# Shaping a nanobody to a hydrophobic face of a bacterial esterase

The site posed the problem of covering nonpolar helix and strand side chains while accommodating the polar and charged groups scattered among them. The target was a bacterial SGNH hydrolase-type esterase domain-containing protein, and the binder was a nanobody.

Target sequence: MMNIKTIMCYGDSNTWGLDPETRTRYPINIRWTGLLQQHLGNEVRVIEEGLRGRTTTRDDPVQAGRNGSQLLLPLLESHAPVDLVVLMLGTNDFQDAYDYQPDDVANGIQKLIDITLQSKSGVNNNPPQILLISNHV

Starting nanobody: QVQLVESGGGLVQAGGSLRLSCAASGSTENVLLMGWYRQAPGKQRELVATIFFHGAIDYADSVKGRFTISRDNAKNTVYLQMNSLKPEDTAVYYCRHIGISINSAGTYWGQGTQVTVSS

Predicted structure:
Amino acid sequence: MMNIKTIMCYGDSNTWGLDPETRTRYPINIRWTGLLQQHLGNEVRVIEEGLRGRTTTRDDPVQAGRNGSQLLLPLLESHAPVDLVVLMLGTNDFQDAYDYQPDDVANGIQKLIDITLQSKSGVNNNPPQILLISNHV
Amino acid sequence: QVQLVESGGGLVQAGGSLRLSCAASGSTENVLLMGWYRQAPGKQRELVATIFFHGAIDYADSVKGRFTISRDNAKNTVYLQMNSLKPEDTAVYYCRHIGISINSAGTYWGQGTQVTVSS
């Protein structure tokens, strides 16, 4: 039985806390990752890894590091041990007019799951648990 | 929006058992954890037990070995089996739910159910 002590929230602008009206970041006490930390108290550490424009597997020709599959493993290692990854991605996969289909997003999410499960970045070299959050309408 | 309804409280003799239920309705997707807290008269609300979405469980030391939390996903219901009850267990028991949505994280509480353990 594994206690959850460390949660990494991996996502895009919705996880970063973008205020769509002002185009700035919500304060920590307003954005959902900060609220989650508050609700969980001191027993669980919430690690914020939201990045504006992050996709599941697609490179951005202008902004470095937006391909979610490229940074996930380094971040898991950097924050290890990680007990749970909250994945909320996929919205930015639809930015292009390249006929990206729902199956393509699902395949991207599956790749991120596979990276997480192969990472051995949890306690005793176990993989983190994964909670998927759908953010596509 | 999640609504939580507790049931199963009541009066019981010391050494007896009760089973609390907490039924969740509304959007239950993206549940991170559910749990039980209790508040005795004149005391602060305290954690009794939690269960995470994937089944990891934690108990307060005062109830380990006597209380068991469990979940029925088909019914969206979490249970607290309370055995070997003591007068010290007398309290209002509250169900708690923490959930995550696209732009929010929320905590939700039930109305509470009274448990009274007579000596």

All structures and binding effects were computed rather than measured, and may be mistaken. Numbering runs sequentially along each chain, not by an antibody scheme. Each mutant was made from, and compared with, the best design so far, called the template. All mutations were in the nanobody's binding loops, CDR1 to CDR3.

## 1. L32→D and A105→L

L32 in CDR1 rested against target L40. A105 in CDR3 met target W32, L35 and L36, and its backbone hydrogen-bonded to H39. The pair was expected to weaken binding greatly. No reliable pose emerged. Burying a carboxylate or crowding the helices could each have been responsible.

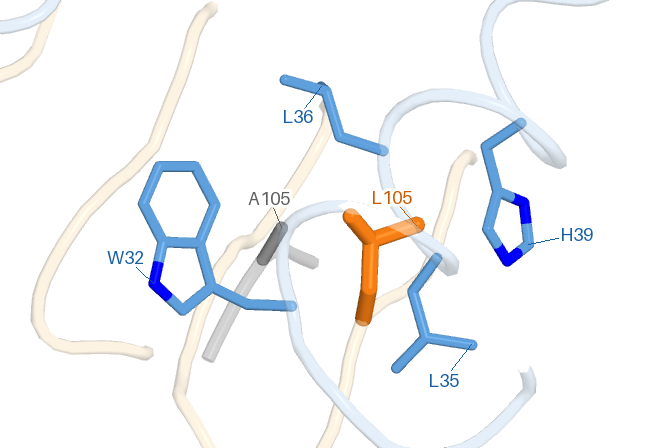
A105→L beside target W32, L35, L36 and H39, with the old side chain gray, the new one orange and target residues blue. In every panel, a dashed line is a polar contact in that particular model; the text goes by what most predictions agree on, which may be fewer bonds.

## 2. L33→Q, I57→T and I102→V

L33 in CDR1 grazed target L40, I57 in CDR2 grazed M1 and N3, and I102 in CDR3 lay against N14, M88 and N135. There was reason to expect stronger binding, and this mutant became the template. V102 kept the same partners, Q33 and T57 stayed peripheral, and binder I98 gained target L40. Shedding poorly buried hydrophobic surface may have helped, but no mutation was isolated.

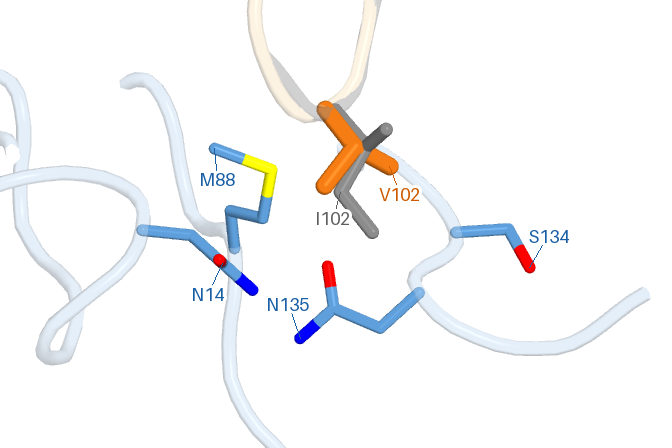
I102→V with target N14, M88, S134 and N135.

## 3. F52→Y and N103→V

F52 in CDR2 leaned on target I4, while N103 in CDR3 brushed N14 and W32. The combination was predicted to impair binding severely. Y52 still met I4 and V103 still skimmed W32, so the contacts did not explain the loss.

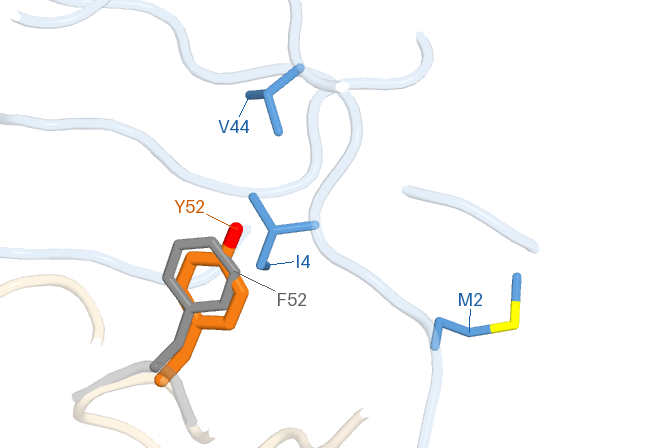
F52→Y with target M2, I4 and V44.

## 4. D58→M and V102→H

D58 in CDR2 had no lasting partner, and V102 sat against target N14, M88 and N135. Following these mutations, the target was predicted to be bound less well than by the template. M58 only grazed N3, and H102 brushed its surroundings without settling. The imidazole may have fitted poorly, though M58 could also have contributed.

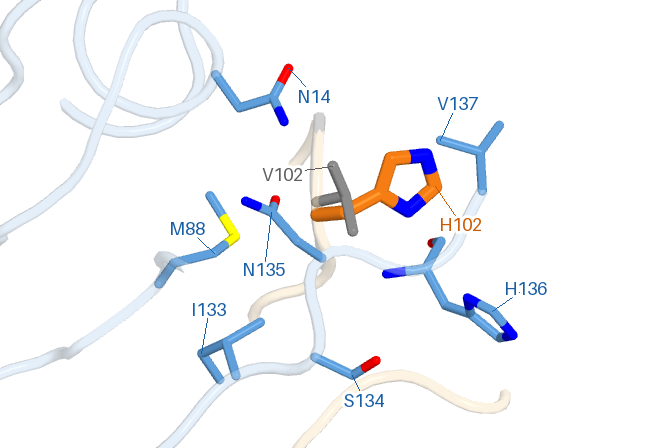
V102→H among target N14, M88 and I133 to V137.

## 5. T57→V

T57 made only glancing contact with target N3. In the computed evaluation, valine neither helped nor hurt binding. V57 found no consistent partner, suggesting that the hydroxyl mattered little at this edge.

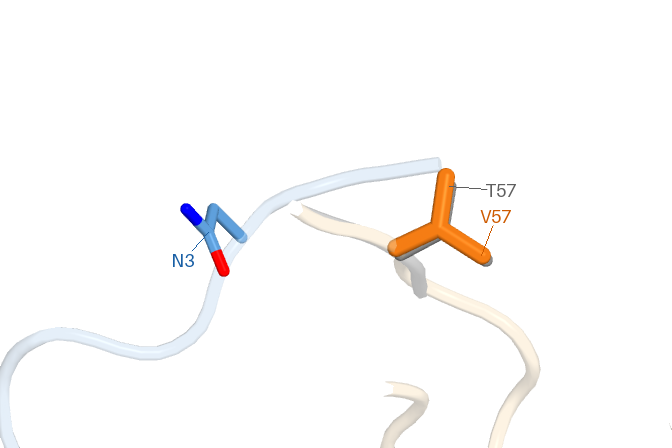
T57→V near target N3.

## 6. T50→S and A105→G

T50 in CDR2 had no stable contact, whereas A105 lay against target W32 and L36 and hydrogen-bonded to H39 through its backbone. The pair was expected to leave binding about as it was. S50 remained unengaged, G105 only brushed L35 and H39, and binder I98 lost L40. The alanine contacts were apparently dispensable here.

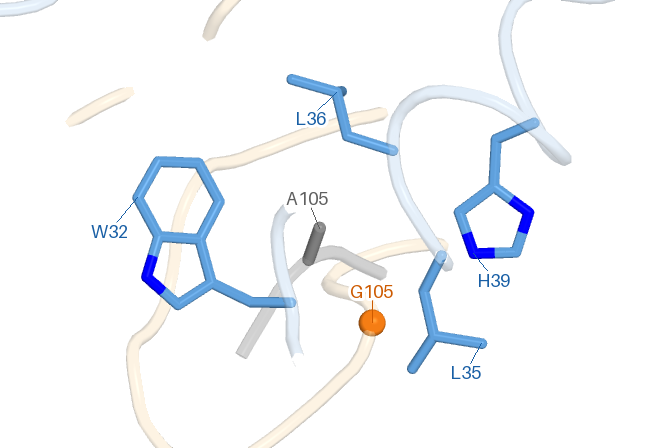
A105→G with target W32, L35, L36 and H39.

## 7. I98→E

I98 in CDR3 lay across target H39 and L40. There was reason to expect much weaker binding with glutamate. No dependable pose was found. This single mutation suggested that a carboxylate was too costly to strip of water against this largely nonpolar stretch of helix.

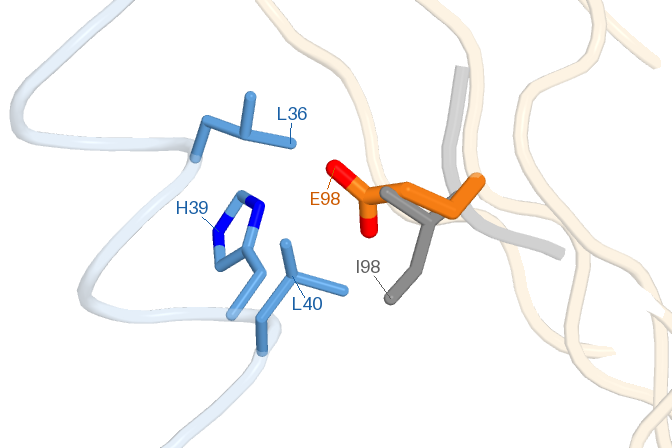
I98→E with target L36, H39 and L40.

## 8. L32→R, F52→L and F53→G

L32 contacted target L36, L40 and L131, F52 met I4, and F53 in CDR2 covered L84, I130 and L131. Together the mutations were predicted to impair binding severely. The complex could not be placed with confidence. Adding a charge among leucines while removing two aromatic rings probably disrupted the hydrophobic interface, though the individual costs were unresolved.

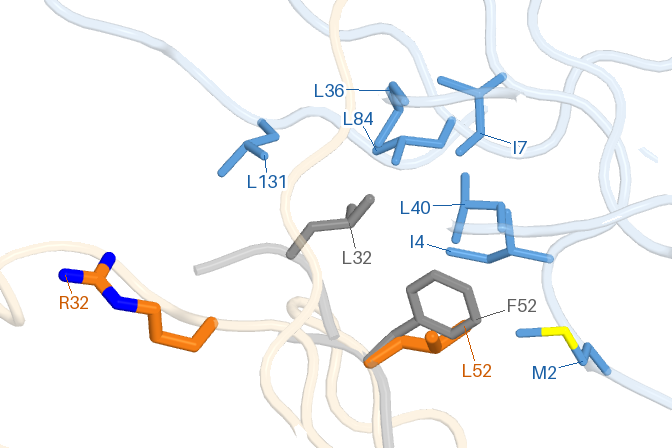
L32→R and F52→L, laid onto the template's pose, with target M2, I4, I7, L36, L40, L84 and L131.

## 9. V102→D and T107→S

V102 adjoined target N14, M88 and N135, and T107 in CDR3 rested on H39. The mutant was predicted to bind about as well as the template. S107 retained H39, D102 made only light contacts, and binder I98 lost L40. The relatively polar surroundings of position 102 may have let the charge remain hydrated.

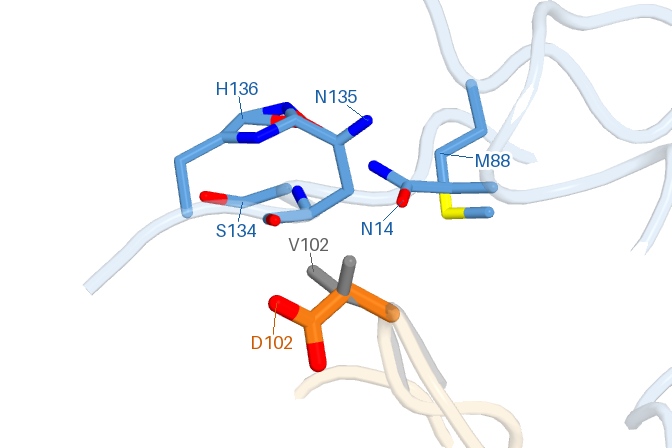
V102→D with target N14, M88, S134, N135 and H136.

## 10. H54→Y

H54 in CDR2 touched target I4 and Q129. When binding was computed, tyrosine helped, and it was carried into the template. Y54 kept Q129 and exchanged I4 for L84, while binder F52 shifted from I4 to K5. The larger ring probably covered the leucine better while remaining compatible with the glutamine.

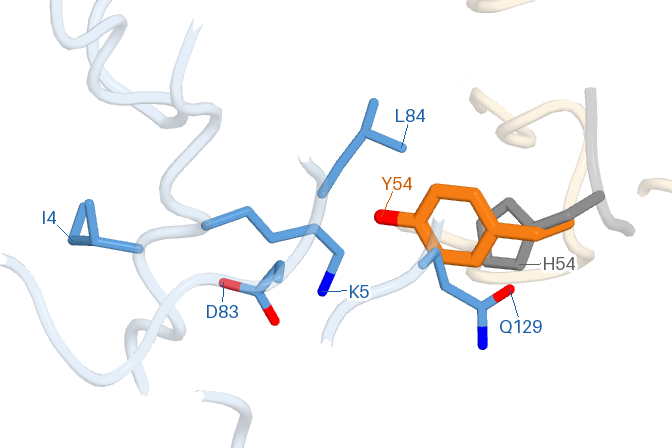
H54→Y with target I4, K5, D83, L84 and Q129.

## 11. N103→G and A105→V

N103 skimmed target N14 and W32. A105 met W32, L35 and L36, with its backbone bonded to H39. The pair was expected to improve binding, and both mutations entered the template. V105 lay against W32, L35 and H39, without the backbone bond, and G103 brushed N14, W32 and M88. Binder T107 gained a hydrogen bond to H39 and F52 reached I7, while I100 lost L36. Glycine may have let the loop reseat around valine, but their contributions were not separated.

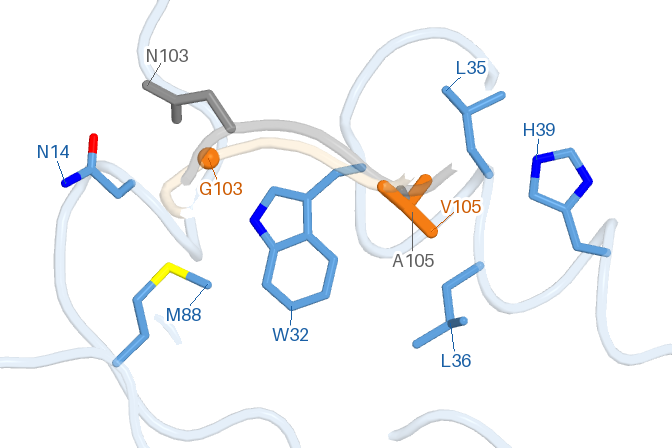
A105→V and N103→G with target N14, W32, L35, L36, H39 and M88.

## 12. F52→W

F52 now rested on target K5 and I7. There was reason to expect neither stronger nor weaker binding with tryptophan. W52 additionally reached L40 and V44, and binder D58 no longer lay near the like charge of target E43. However, binder L32 lost I7 and L40, so the indole seemed to redistribute contact without net benefit.

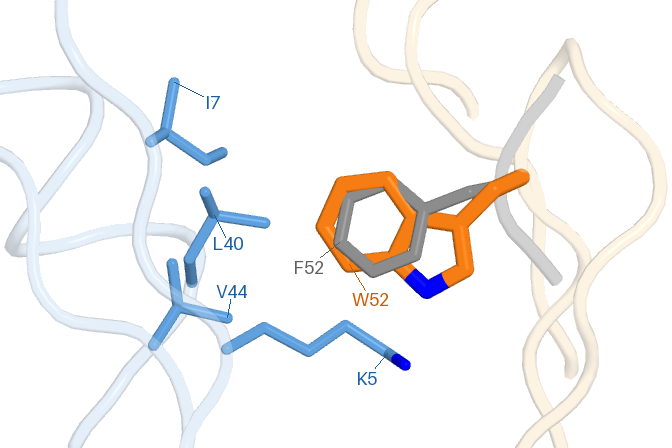
F52→W with target K5, I7, L40 and V44.

## 13. F52→W, S104→R and T107→A

F52 contacted target K5 and I7, S104 in CDR3 grazed W32, and T107 both touched and hydrogen-bonded to H39. These mutations scarcely moved predicted binding. W52 again extended to L40 and V44, R104 stayed marginal, and binder L32 lost I7 and L36. A107 could not form the side-chain hydrogen bond, but binder R96 gained one to H39, perhaps compensating.

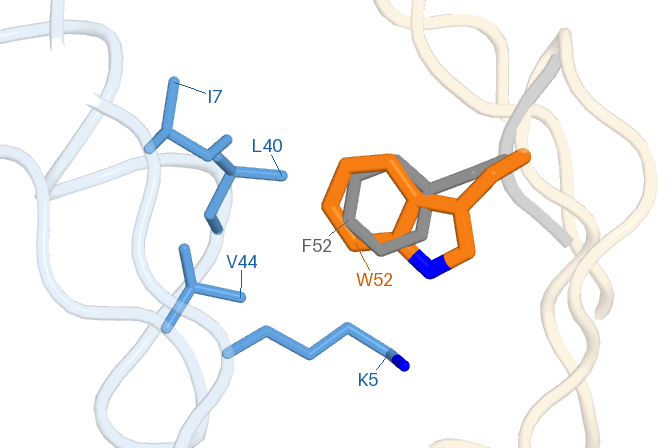
F52→W in the triple mutant, with target K5, I7, L40 and V44.

## 14. F52→W and S104→R

F52 and S104 started from the same contacts, target K5 and I7 for the former and W32 for the latter. Predicted binding again matched the template's. W52 and R104 behaved as before. Keeping T107 thus made no evident difference, implying that its hydroxyl was not essential in this background.

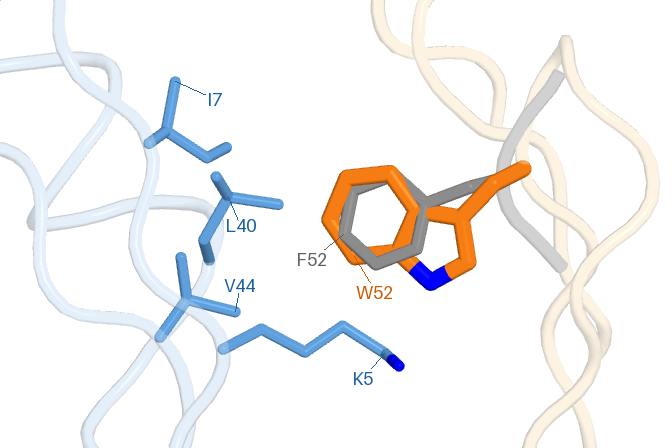
F52→W in the double mutant, with target K5, I7, L40 and V44.

## 15. F53→T

F53 covered target L84 and L131. In the computed evaluation, threonine hurt binding. T53 held no lasting contact, and although binder F52 gained L40 and V44, this did not compensate. Threonine was probably too short and polar to cover the strand leucines.

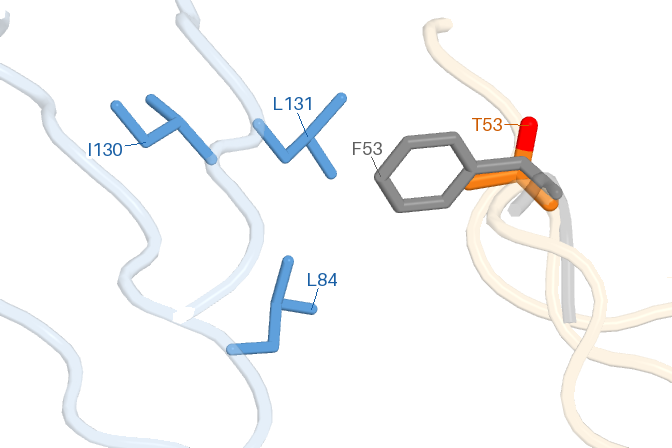
F53→T with target L84, I130 and L131.

## What the predictions favored

The best design was mutant 11, which carried L33→Q, H54→Y, I57→T, I102→V, N103→G and A105→V and was predicted to bind far better than the starting nanobody.

Final nanobody: QVQLVESGGGLVQAGGSLRLSCAASGSTENVLQMGWYRQAPGKQRELVATIFFYGATDYADSVKGRFTISRDNAKNTVYLQMNSLKPEDTAVYYCRHIGISVGSVGTYWGQGTQVTVSS

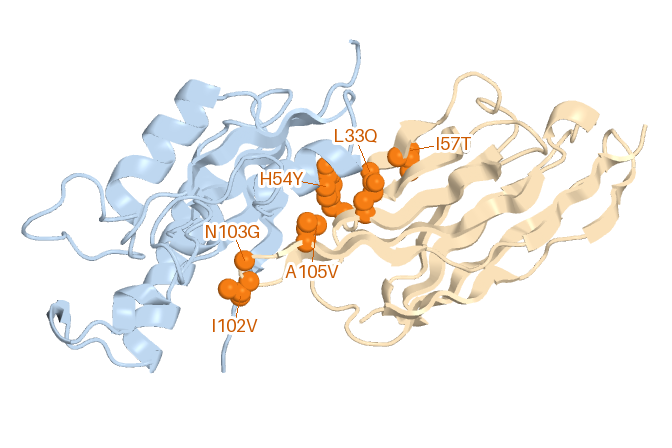
The final complex, with the target pale blue, the binder pale orange and the mutated side chains as orange spheres.

The predictions favored nonpolar cover for the target's helices and strands. Single mutations supported binder I98 against target H39, F53 over L84 and L131, and Y54 between L84 and Q129. Binder L32 against I7, L36 and L40, and V105 against W32, L35 and H39, also carried the interface, but were varied only in combination. Position 52 accepted phenylalanine or tryptophan. Binder I100, against W32, V86 and I133, N30, against I133, and R96, bonded to the H39 backbone, were never varied.

Positions 57, 104 and 107 appeared tolerant, and position 102 accommodated valine or aspartate. The clearest things to avoid were a carboxylate at 98 and a small polar residue at 53. Charge at 32, tyrosine at 52, histidine at 102, valine at 103 and leucine at 105 were also suspect, although each appeared only alongside other mutations.